# An antibody Fv against thioredoxin

We start with an antibody Fv placed against the small redox protein thioredoxin.

Target: MSTHEITLENFGATVEQDGIVLLDFWAGWCGPCRQFAPVFDKAAQAHPDITFGKIDTEAQQQLAGSLGIRSIPTLMAFRDGVLVFNQPGALPAAQFEQLIDAVEGLDMDEVRAEIAKSESDQASS

Starting Fv: VH: QVQLKQSGAELVRPGASVKLSCKASGYDFTSYSMNWLKKRPGQGLEWIARIKPKNGEIYYNENFKDKATLTAEKSSSNVYMQLSSLTSEDSAVYFCARNRFDTENGRSIGMAVWGTGTTVTVSS VL: DIVMTQSQKFMSTSGGDRVSITCKTSQNAIFYLAWFQQKPGQSPKLLIYSASNRYTGVSDRFTGSGSGTEFIFTISYAQSEDLADYFCHQPTRYPATFGAGTKLELK

Predicted structure:
């Protein structure tokens, strides 16, 4: 079991865990989503320490809507409960592995500080 | 408004030590790591180390592990770097810098905020 | 350690021309490759991050491109204020590393 089905019910617990969580937003009618699926699945087999989740946007319309998903495929990465990557489109296999490498190299204290600064600036205005 | 103000130029003798300072202002000092870097004429920048002021945790470049010692003083928002056993190879401009992160796109920006630099000259 | 190689030590411009500077990396760096400008006596200035994202306030004459282990920094119409050192950098995998730099000079 390399990838996980993500629903409104389990989304919070999945993304809040320590470590890296990668999410693929897809639908059956989406050609580019079908082309990306084997890339995502292969990465899941190569990285058993990372959580790979798939969100069927047809079955999970409320969840996808609340997350602002406007096009598919969309790829999100969380690390230690923090959203650190959110980009529409698929990645070739080599670029997807490089995304994983980049997320592993983040300084999460600094990421949290930037987020806190951004939220404080919005509250001040 | 975010500023990294570094101490003034140093002229020092071989074998001595020097302590450089970097004063941060305009942001939450304890929330960001501070990096130190070395620039010699005709050579590229070298990353020396970084310190987390929140807890004092440091990551040193192996090439500088026996040369540099970083400390932080939360009350004054200062980071210090002591360079020991100085030789002519330590003559350089030293910078402090901190990273940024792009929260809108979820991407690392890198060292976007730099200090003014401190020139250290080791004379014979 | 991620090695960053700029094979061109110098580039010349007559002004108004397109200048391209290359950086090769020992590992894929597309999501964290940065480009800096440094003029004599000044601190480095960040121009490009994540290979192709222009930092705030940076002229649209400056662009970054490339993928995998090969990256290109381009000045579309070089001007006198662009005479400087340019270097690639990665901030994410410790130790942070830099290219040796490419100096843009007036021909």
């Amino acid at each position: 079991m390399s990838t996980h089905e993500i629903t409104l019910e389990n989304f919070g617990a999945t993304v809040e865990q320590d470590g890296i969580v990668l999410l693929d937003f897809w639908a059956g009618w989406c050609g580019p989503c079908r082309q990306f699926a084997p890339v995502f699945d292969k990465a899941a087999q190569a990285h058993p320490d990372i959580t790979f989740g798939k969100i069927d946007t047809e079955a999970q319309q409320q969840l996808a809507g609340s997350l602002g998903i406007r096009s598919i495929p969309t790829l999100m990465a969380f690390r230690d409960g923090v959203l650190v990557f959110n980009q529409p489109g698929a990645l070739p296999a080599a670029q997807f592995e490089q995304l994983i490498d980049a997320v592993e190299g983040l300084d999460m204290d600094e990421v949290r500080a930037e987020i806190a600064k951004s939220e404080s600036d919005q509250a001040s205005s | 408004q975010v500023q990294l103000k570094q101490s003034g130029a140093e002229l020092v003798r071989p074998g001595a030590s020097v302590k450089l300072s970097c004063k941060a202002s305009g942001y939450d000092f304890t929330s960001y790591s501070m990096n130190w870097l070395k620039k010699r004429p005709g050579q590229g920048l070298e990353w020396i180390a970084r310190i987390k002021p929140k807890n004092g945790e440091i990551y040193y470049n192996e090439n500088f592990k026996d040369k540099a010692t970083l400390t932080a003083e939360k009350s004054s928002s200062n980071v210090y770097m002591q360079l020991s056993s100085l030789t002519s190879e330590d003559s350089a401009v030293y910078f402090c810098a901190r990273n940024r992160f792009d929260t809108e796109n979820g991407r690392s920006i890198g060292m976007a905020v730099w200090g003014t630099g401190t020139t250290v000259t080791v004379s014979s | 350690d991620i090695v960053m190689t700029q094979s061109q030590k110098f580039m010349s411009t007559s002004g108004g021309d397109r200048v391209s500077i290359t950086c090769k990396t020992s590992q894929n760096a597309i999501f964290y490759l940065a480009w800096f400008q440094q003029k004599p006596g000044q601190s480095p200035k960040l121009l490009i991050y994540s290979a192709s994202n222009r930092y705030t306030g940076v002229s649209d004459r400056f662009t970054g491109s490339g993928s995998g282990t090969e990256f290109i920094f381009t000045i579309s119409y070089a001007q006198s204020e662009d005479l400087a050192d340019y270097f690639c950098h990665q901030p994410t995998r410790y130790p942070a590393t830099f290219g040796a730099g490419t100096k843009l000079e007036l021909k």

All structures and binding effects here are predictions from modelled interfaces, not measurements. H: and L: mark the antibody's heavy and light chains, each numbered sequentially; unprefixed residues belong to the target.

The heavy chain faces an acidic helix and the loop before it. H:K52 forms salt bridges with D107 and D109, while H:R98 and H:R100 both pair with E114. Nearby, H:F101 rests on V84, L106 and V111. The light chain covers a second helix around Q98, with L:F31 reaching F85, L91 and L99.

## CDR-H3 and the acidic helix

Trial 1 makes the replacements H:F101Y + L:Y32F, and predicted affinity is higher. In CDR-H3, the tyrosine keeps phenylalanine's packing and adds hydrogen bonds to the V84 backbone and, through its own backbone, to E114. In CDR-L1, L:F32 gives up bonds to Q98 and D101 and has no stable contact. The heavy-chain gains plausibly outweigh that loss, and this becomes the current lead.

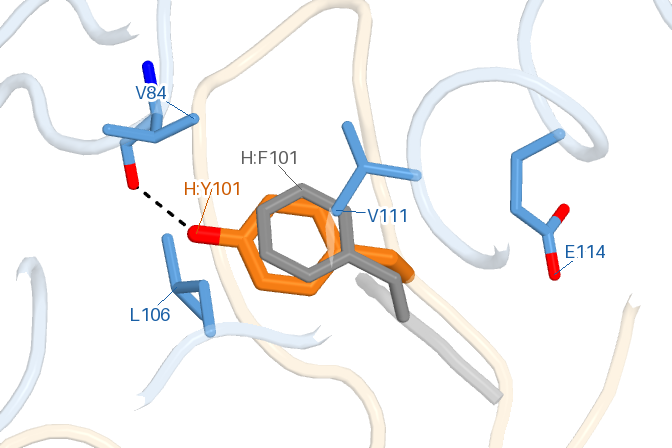
H:F101Y beside V84, L106, V111 and E114, with the old side chain gray, the new one orange and target residues blue. In every panel, a dashed line is a polar contact in that particular model; only those that persist from model to model count as bonds in the text.

In trial 2, H:S33L + H:R107E gives a far poorer predicted binder. The serine lay at the fringe of D107 and E110, and the arginine grazed the V84–Q87 strand. The variant has no reliable pose, but leucine beside carboxylates, or added negative charge near an acidic target, could be responsible.

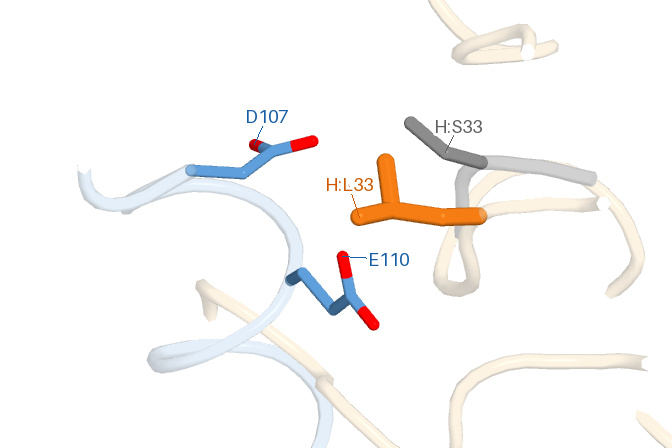
H:S33L near D107 and E110, with the variant laid onto the earlier design's pose.

Trial 3, H:T103L + L:R93L, is predicted to be very harmful. The threonine sat against E114 and I115, while the CDR-L3 arginine only brushed Q98. The model cannot place this variant confidently, and the old contacts do not settle the cause.

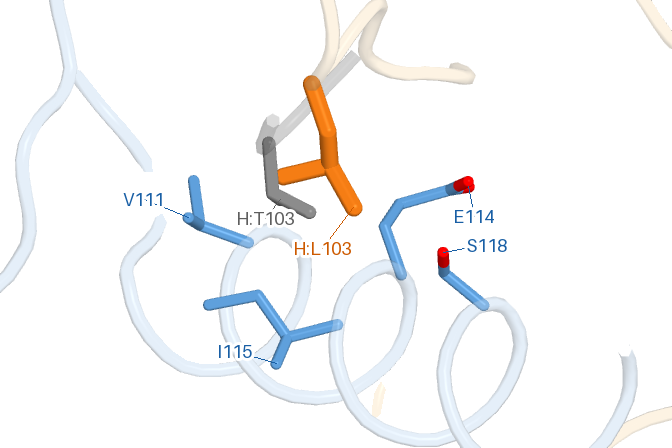
H:T103L with V111, E114, I115 and S118.

With H:K52R + L:L33V in trial 4, predicted affinity is lower. The CDR-H2 lysine paired with D107; the leucine had no lasting target contact. The new pose is uncertain. Arginine preserves the charge, so its shape may matter, or the valine may disturb CDR-L1.

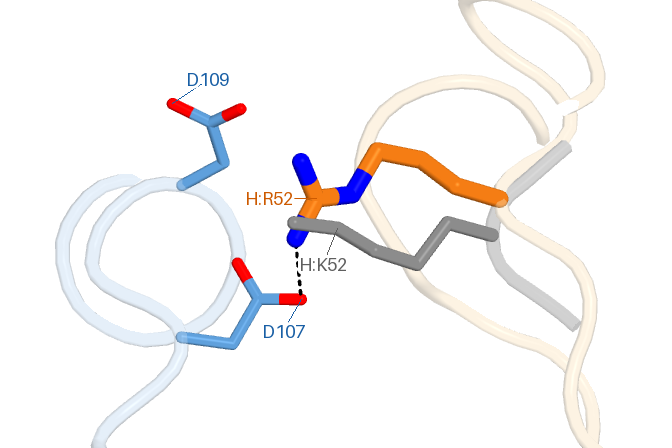
H:K52R beside D107 and D109.

For trial 5, H:R100G + H:Y101F, the predicted effect is strongly negative, and no dependable pose emerges. Glycine cannot form the E114 salt bridge and may loosen the loop. Phenylalanine lacks tyrosine's hydroxyl, but the starting design accommodated it, making the missing arginine the likelier cause.

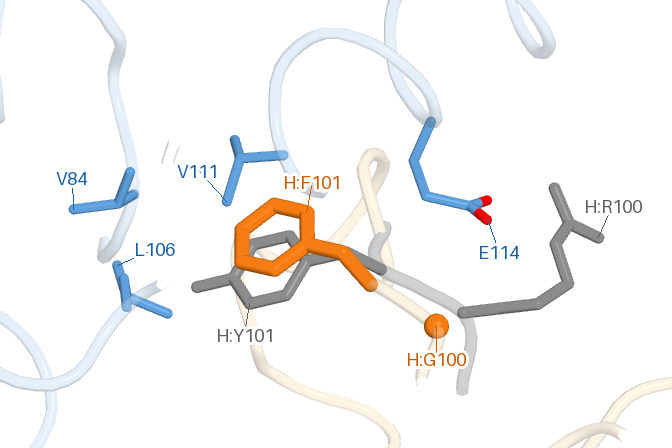
H:R100G + H:Y101F with V84, L106, V111 and E114.

## The strand and the neighboring helix

Trial 6 brings H:G106P + H:S108F + L:F31L, and the modelled interface improves. Where glycine skimmed the strand, proline lies along L83 through N86, with a backbone-to-backbone hydrogen bond to N86. H:F108 just reaches L106, whereas serine had no steady partner. The smaller L:L31 leaves F85, keeps L91 and L99, and bonds to Q98 through its backbone. Elsewhere, H:T103 picks up S118. Closer strand contact may explain the gain, and all three replacements carry forward.

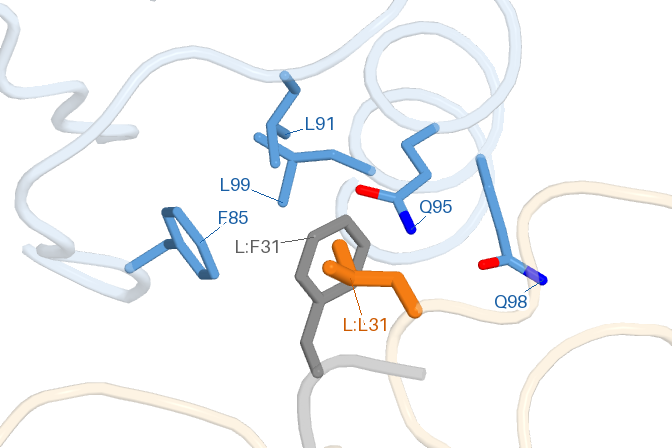
L:F31L among F85, L91, Q95, Q98 and L99.

H:R98N + H:R100Y + H:P106W, in trial 7, sends predicted affinity much lower. Both arginines that paired with E114 are gone, and a bulky ring replaces the proline on the strand. Without a trustworthy pose, lost charge pairing and crowding both remain possible explanations.

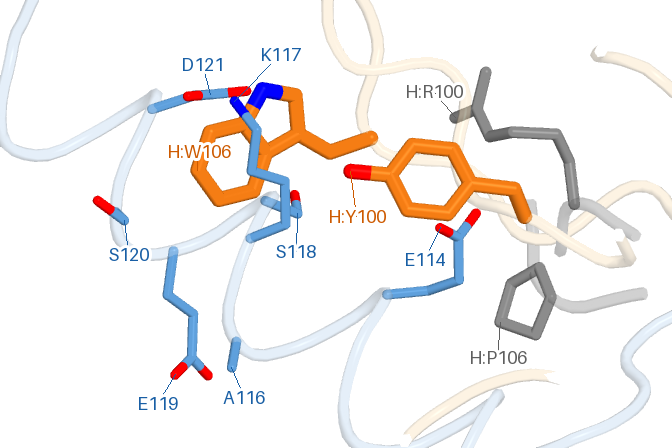
H:P106W + H:R100Y laid onto the earlier design's pose, with E114 and A116 through D121 drawn.

In trial 8, H:P106Q + H:R107L + L:I30Y makes a better predicted binder. Glutamine still lies on L83, V84 and F85, though the N86 bond disappears. Leucine gives up the arginine's bonds to N86 and Q87, but the H:N105 backbone now bonds to Q87. Where isoleucine grazed Q98, L:Y30 spreads across F85, L91, Q95 and L99, and L:F32 also gains L99. Covering this largely nonpolar patch may repay the lost bonds. This is now the current lead.

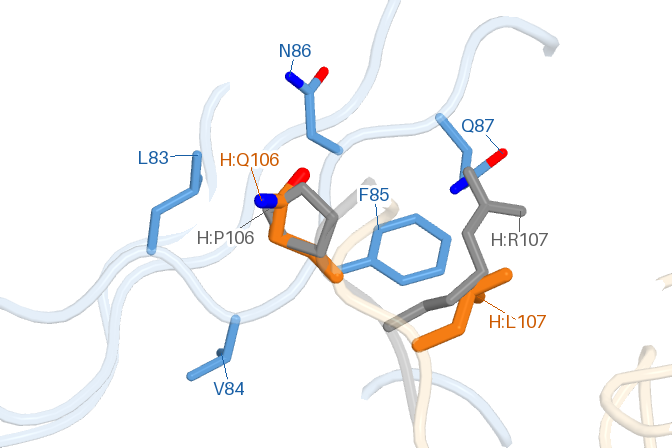
H:P106Q + H:R107L along L83, V84, F85, N86 and Q87.

Trial 9, H:S31R + H:F108W, is predicted to be helpful. In CDR-H1, arginine settles against A113, which serine only skirted, but forms no salt bridge. Phenylalanine hardly reached L106; the larger tryptophan contacts L99, A102, V103 and L106. H:S33 also gains a hydrogen bond to E110. Filling the hydrophobic surface seems the main benefit, although neither replacement is tested alone. Both join the current lead.

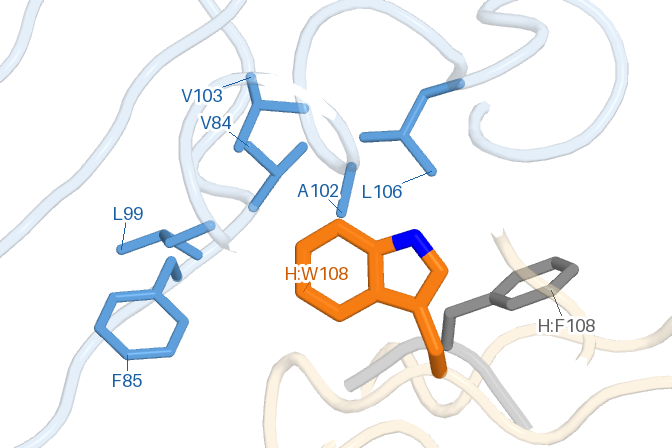
H:F108W with V84, F85, L99, A102, V103 and L106.

## CDR-L1 and the heavy-chain contacts

With trial 10, H:R31K + H:T103R + L:Y30S, the modelled interface deteriorates sharply, leaving no clear pose. The old residues touched A113, the E114–I115 pair, and the patch around F85 and L91, respectively. Serine is probably too small and polar to cover that patch, though either heavy-chain replacement could contribute.

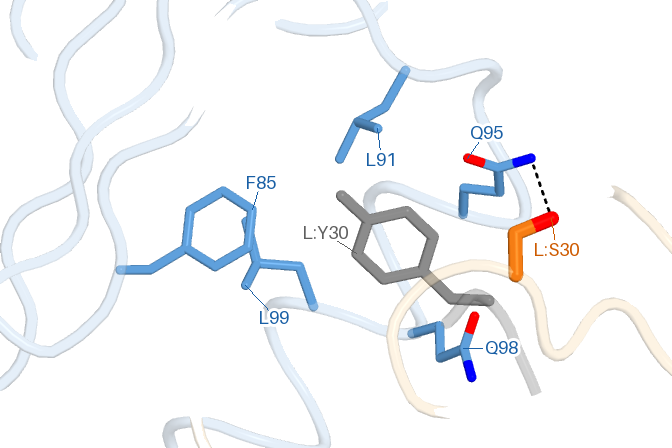
L:Y30S with F85, L91, Q95, Q98 and L99.

Predicted affinity is far lower for L:N28R + L:F32L in trial 11. The asparagine lightly touched A94, Q95 and Q98, while the phenylalanine lay on L99 and A102. The variant's placement is unresolved; leucine may cover the helix less well, or arginine may crowd its edge.

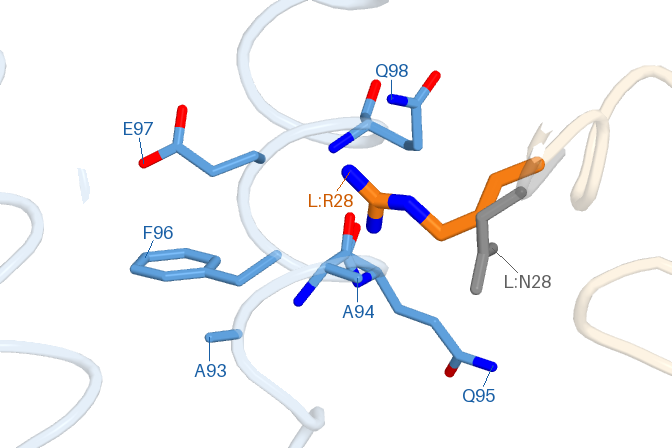
L:N28R near A93 through Q98, with the variant laid onto the earlier design's pose.

Trial 12 tries H:R98M + H:Y101N, with a strongly negative predicted effect. Methionine cannot keep the E114 salt bridge, and asparagine lacks the ring that met L106 and V111. Either loss could matter, and the model offers no firm pose.

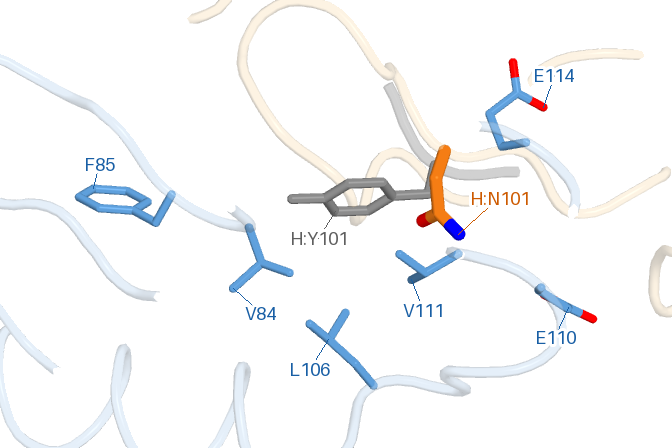
H:Y101N with V84, F85, L106, E110, V111 and E114.

Trial 13, H:R31A + H:Y32F + H:W108E, yields a much poorer predicted binder. Alanine retains only glancing contact around A113. H:F32 still sits on E110, A113 and E114 but loses the hydrogen bond to the E114 backbone. Glutamate scarcely reaches L106, abandoning the rest of tryptophan's footprint. Putting a charge against that nonpolar surface is probably the largest cost.

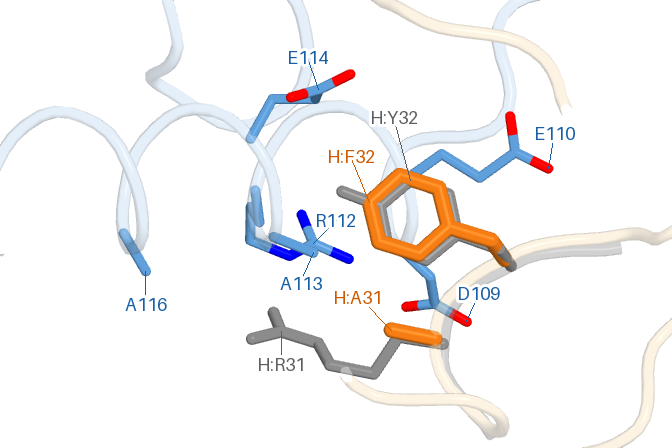
H:R31A + H:Y32F with D109, E110, R112, A113, E114 and A116.

H:R100Y + H:Y101W, in trial 14, is predicted to be very harmful, with no convincing pose. One replacement removes a positive partner for E114; the other enlarges the ring beside V84 and removes its hydroxyl. As in trials 5 and 7, losing H:R100 accompanies a large drop, though never in isolation.

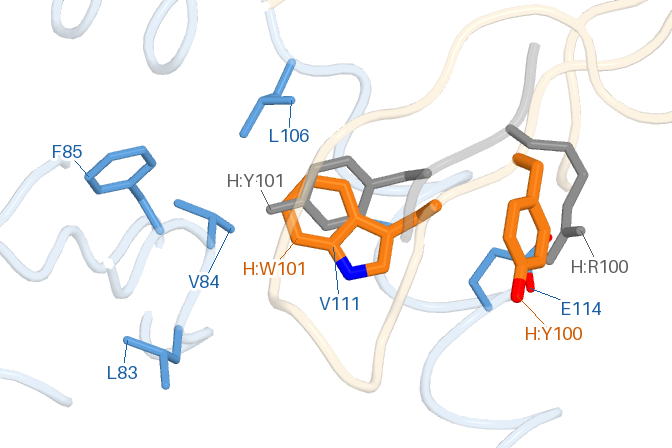
H:R100Y + H:Y101W with L83, V84, F85, L106, V111 and E114.

In trial 15, H:Y101W + L:Y30R, the modelled interface deteriorates. Tryptophan packs against V84, L106, V111 and E114 but loses the bond to the V84 backbone. Arginine only grazes L91 and Q95, leaving F85 and L99, and L:F32 slips off L99 too. The milder drop suggests that tryptophan alone does not explain trial 14.

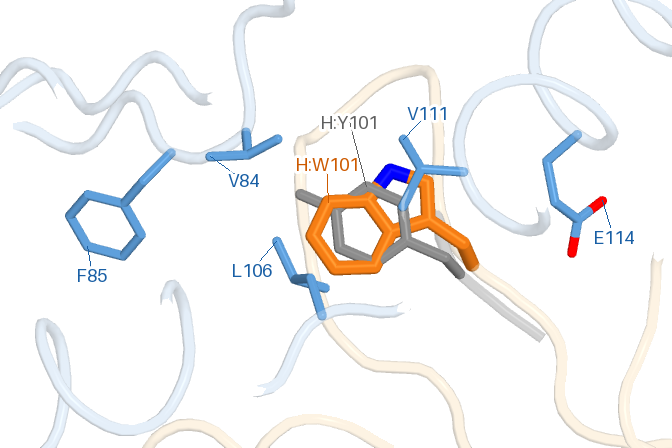
H:Y101W with V84, F85, L106, V111 and E114.

## The whole interface

The best design comes from trial 9, with a confidently modelled interface and far higher predicted affinity than the start. It carries H:S31R + H:F101Y + H:G106Q + H:R107L + H:S108W + L:I30Y + L:F31L + L:Y32F.

Its sequence is: VH: QVQLKQSGAELVRPGASVKLSCKASGYDFTRYSMNWLKKRPGQGLEWIARIKPKNGEIYYNENFKDKATLTAEKSSSNVYMQLSSLTSEDSAVYFCARNRYDTENQLWIGMAVWGTGTTVTVSS VL: DIVMTQSQKFMSTSGGDRVSITCKTSQNAYLFLAWFQQKPGQSPKLLIYSASNRYTGVSDRFTGSGSGTEFIFTISYAQSEDLADYFCHQPTRYPATFGAGTKLELK

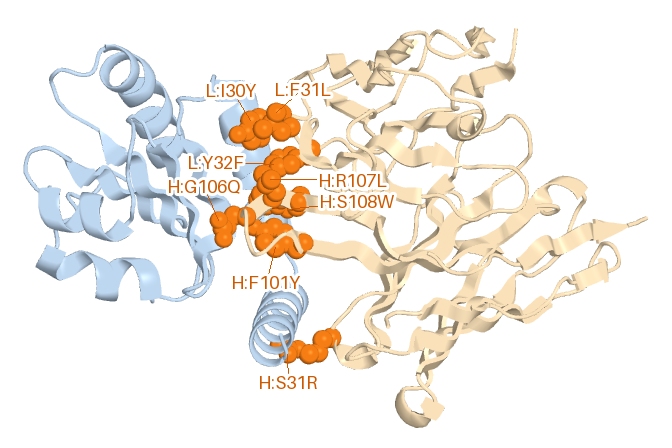
The final complex, with the target pale blue, the binder pale orange and side chains that differ from the start as orange spheres.

So what does this target want? Because the replacements came in groups, each preference is an inference. On the acidic side, the predictions favor positive partners: H:R98 and H:R100 for E114, H:K52 for D107, and H:K54 for D109. They also favor hydrogen bonding from H:Y32 and H:S33, with threonine kept at H:103.

On the nonpolar side, they favor aromatic rings: H:W108 over L99, A102, V103 and L106, L:Y30 over F85 and L91, and L:F32 against L99 and A102. Between the two sides, H:Y101 combines packing with a bond to the V84 backbone, while proline or glutamine at H:106 can lie along the strand.

The predictions argue against removing the arginines at E114, and against small polar or charged side chains where those rings cover hydrophobic surface.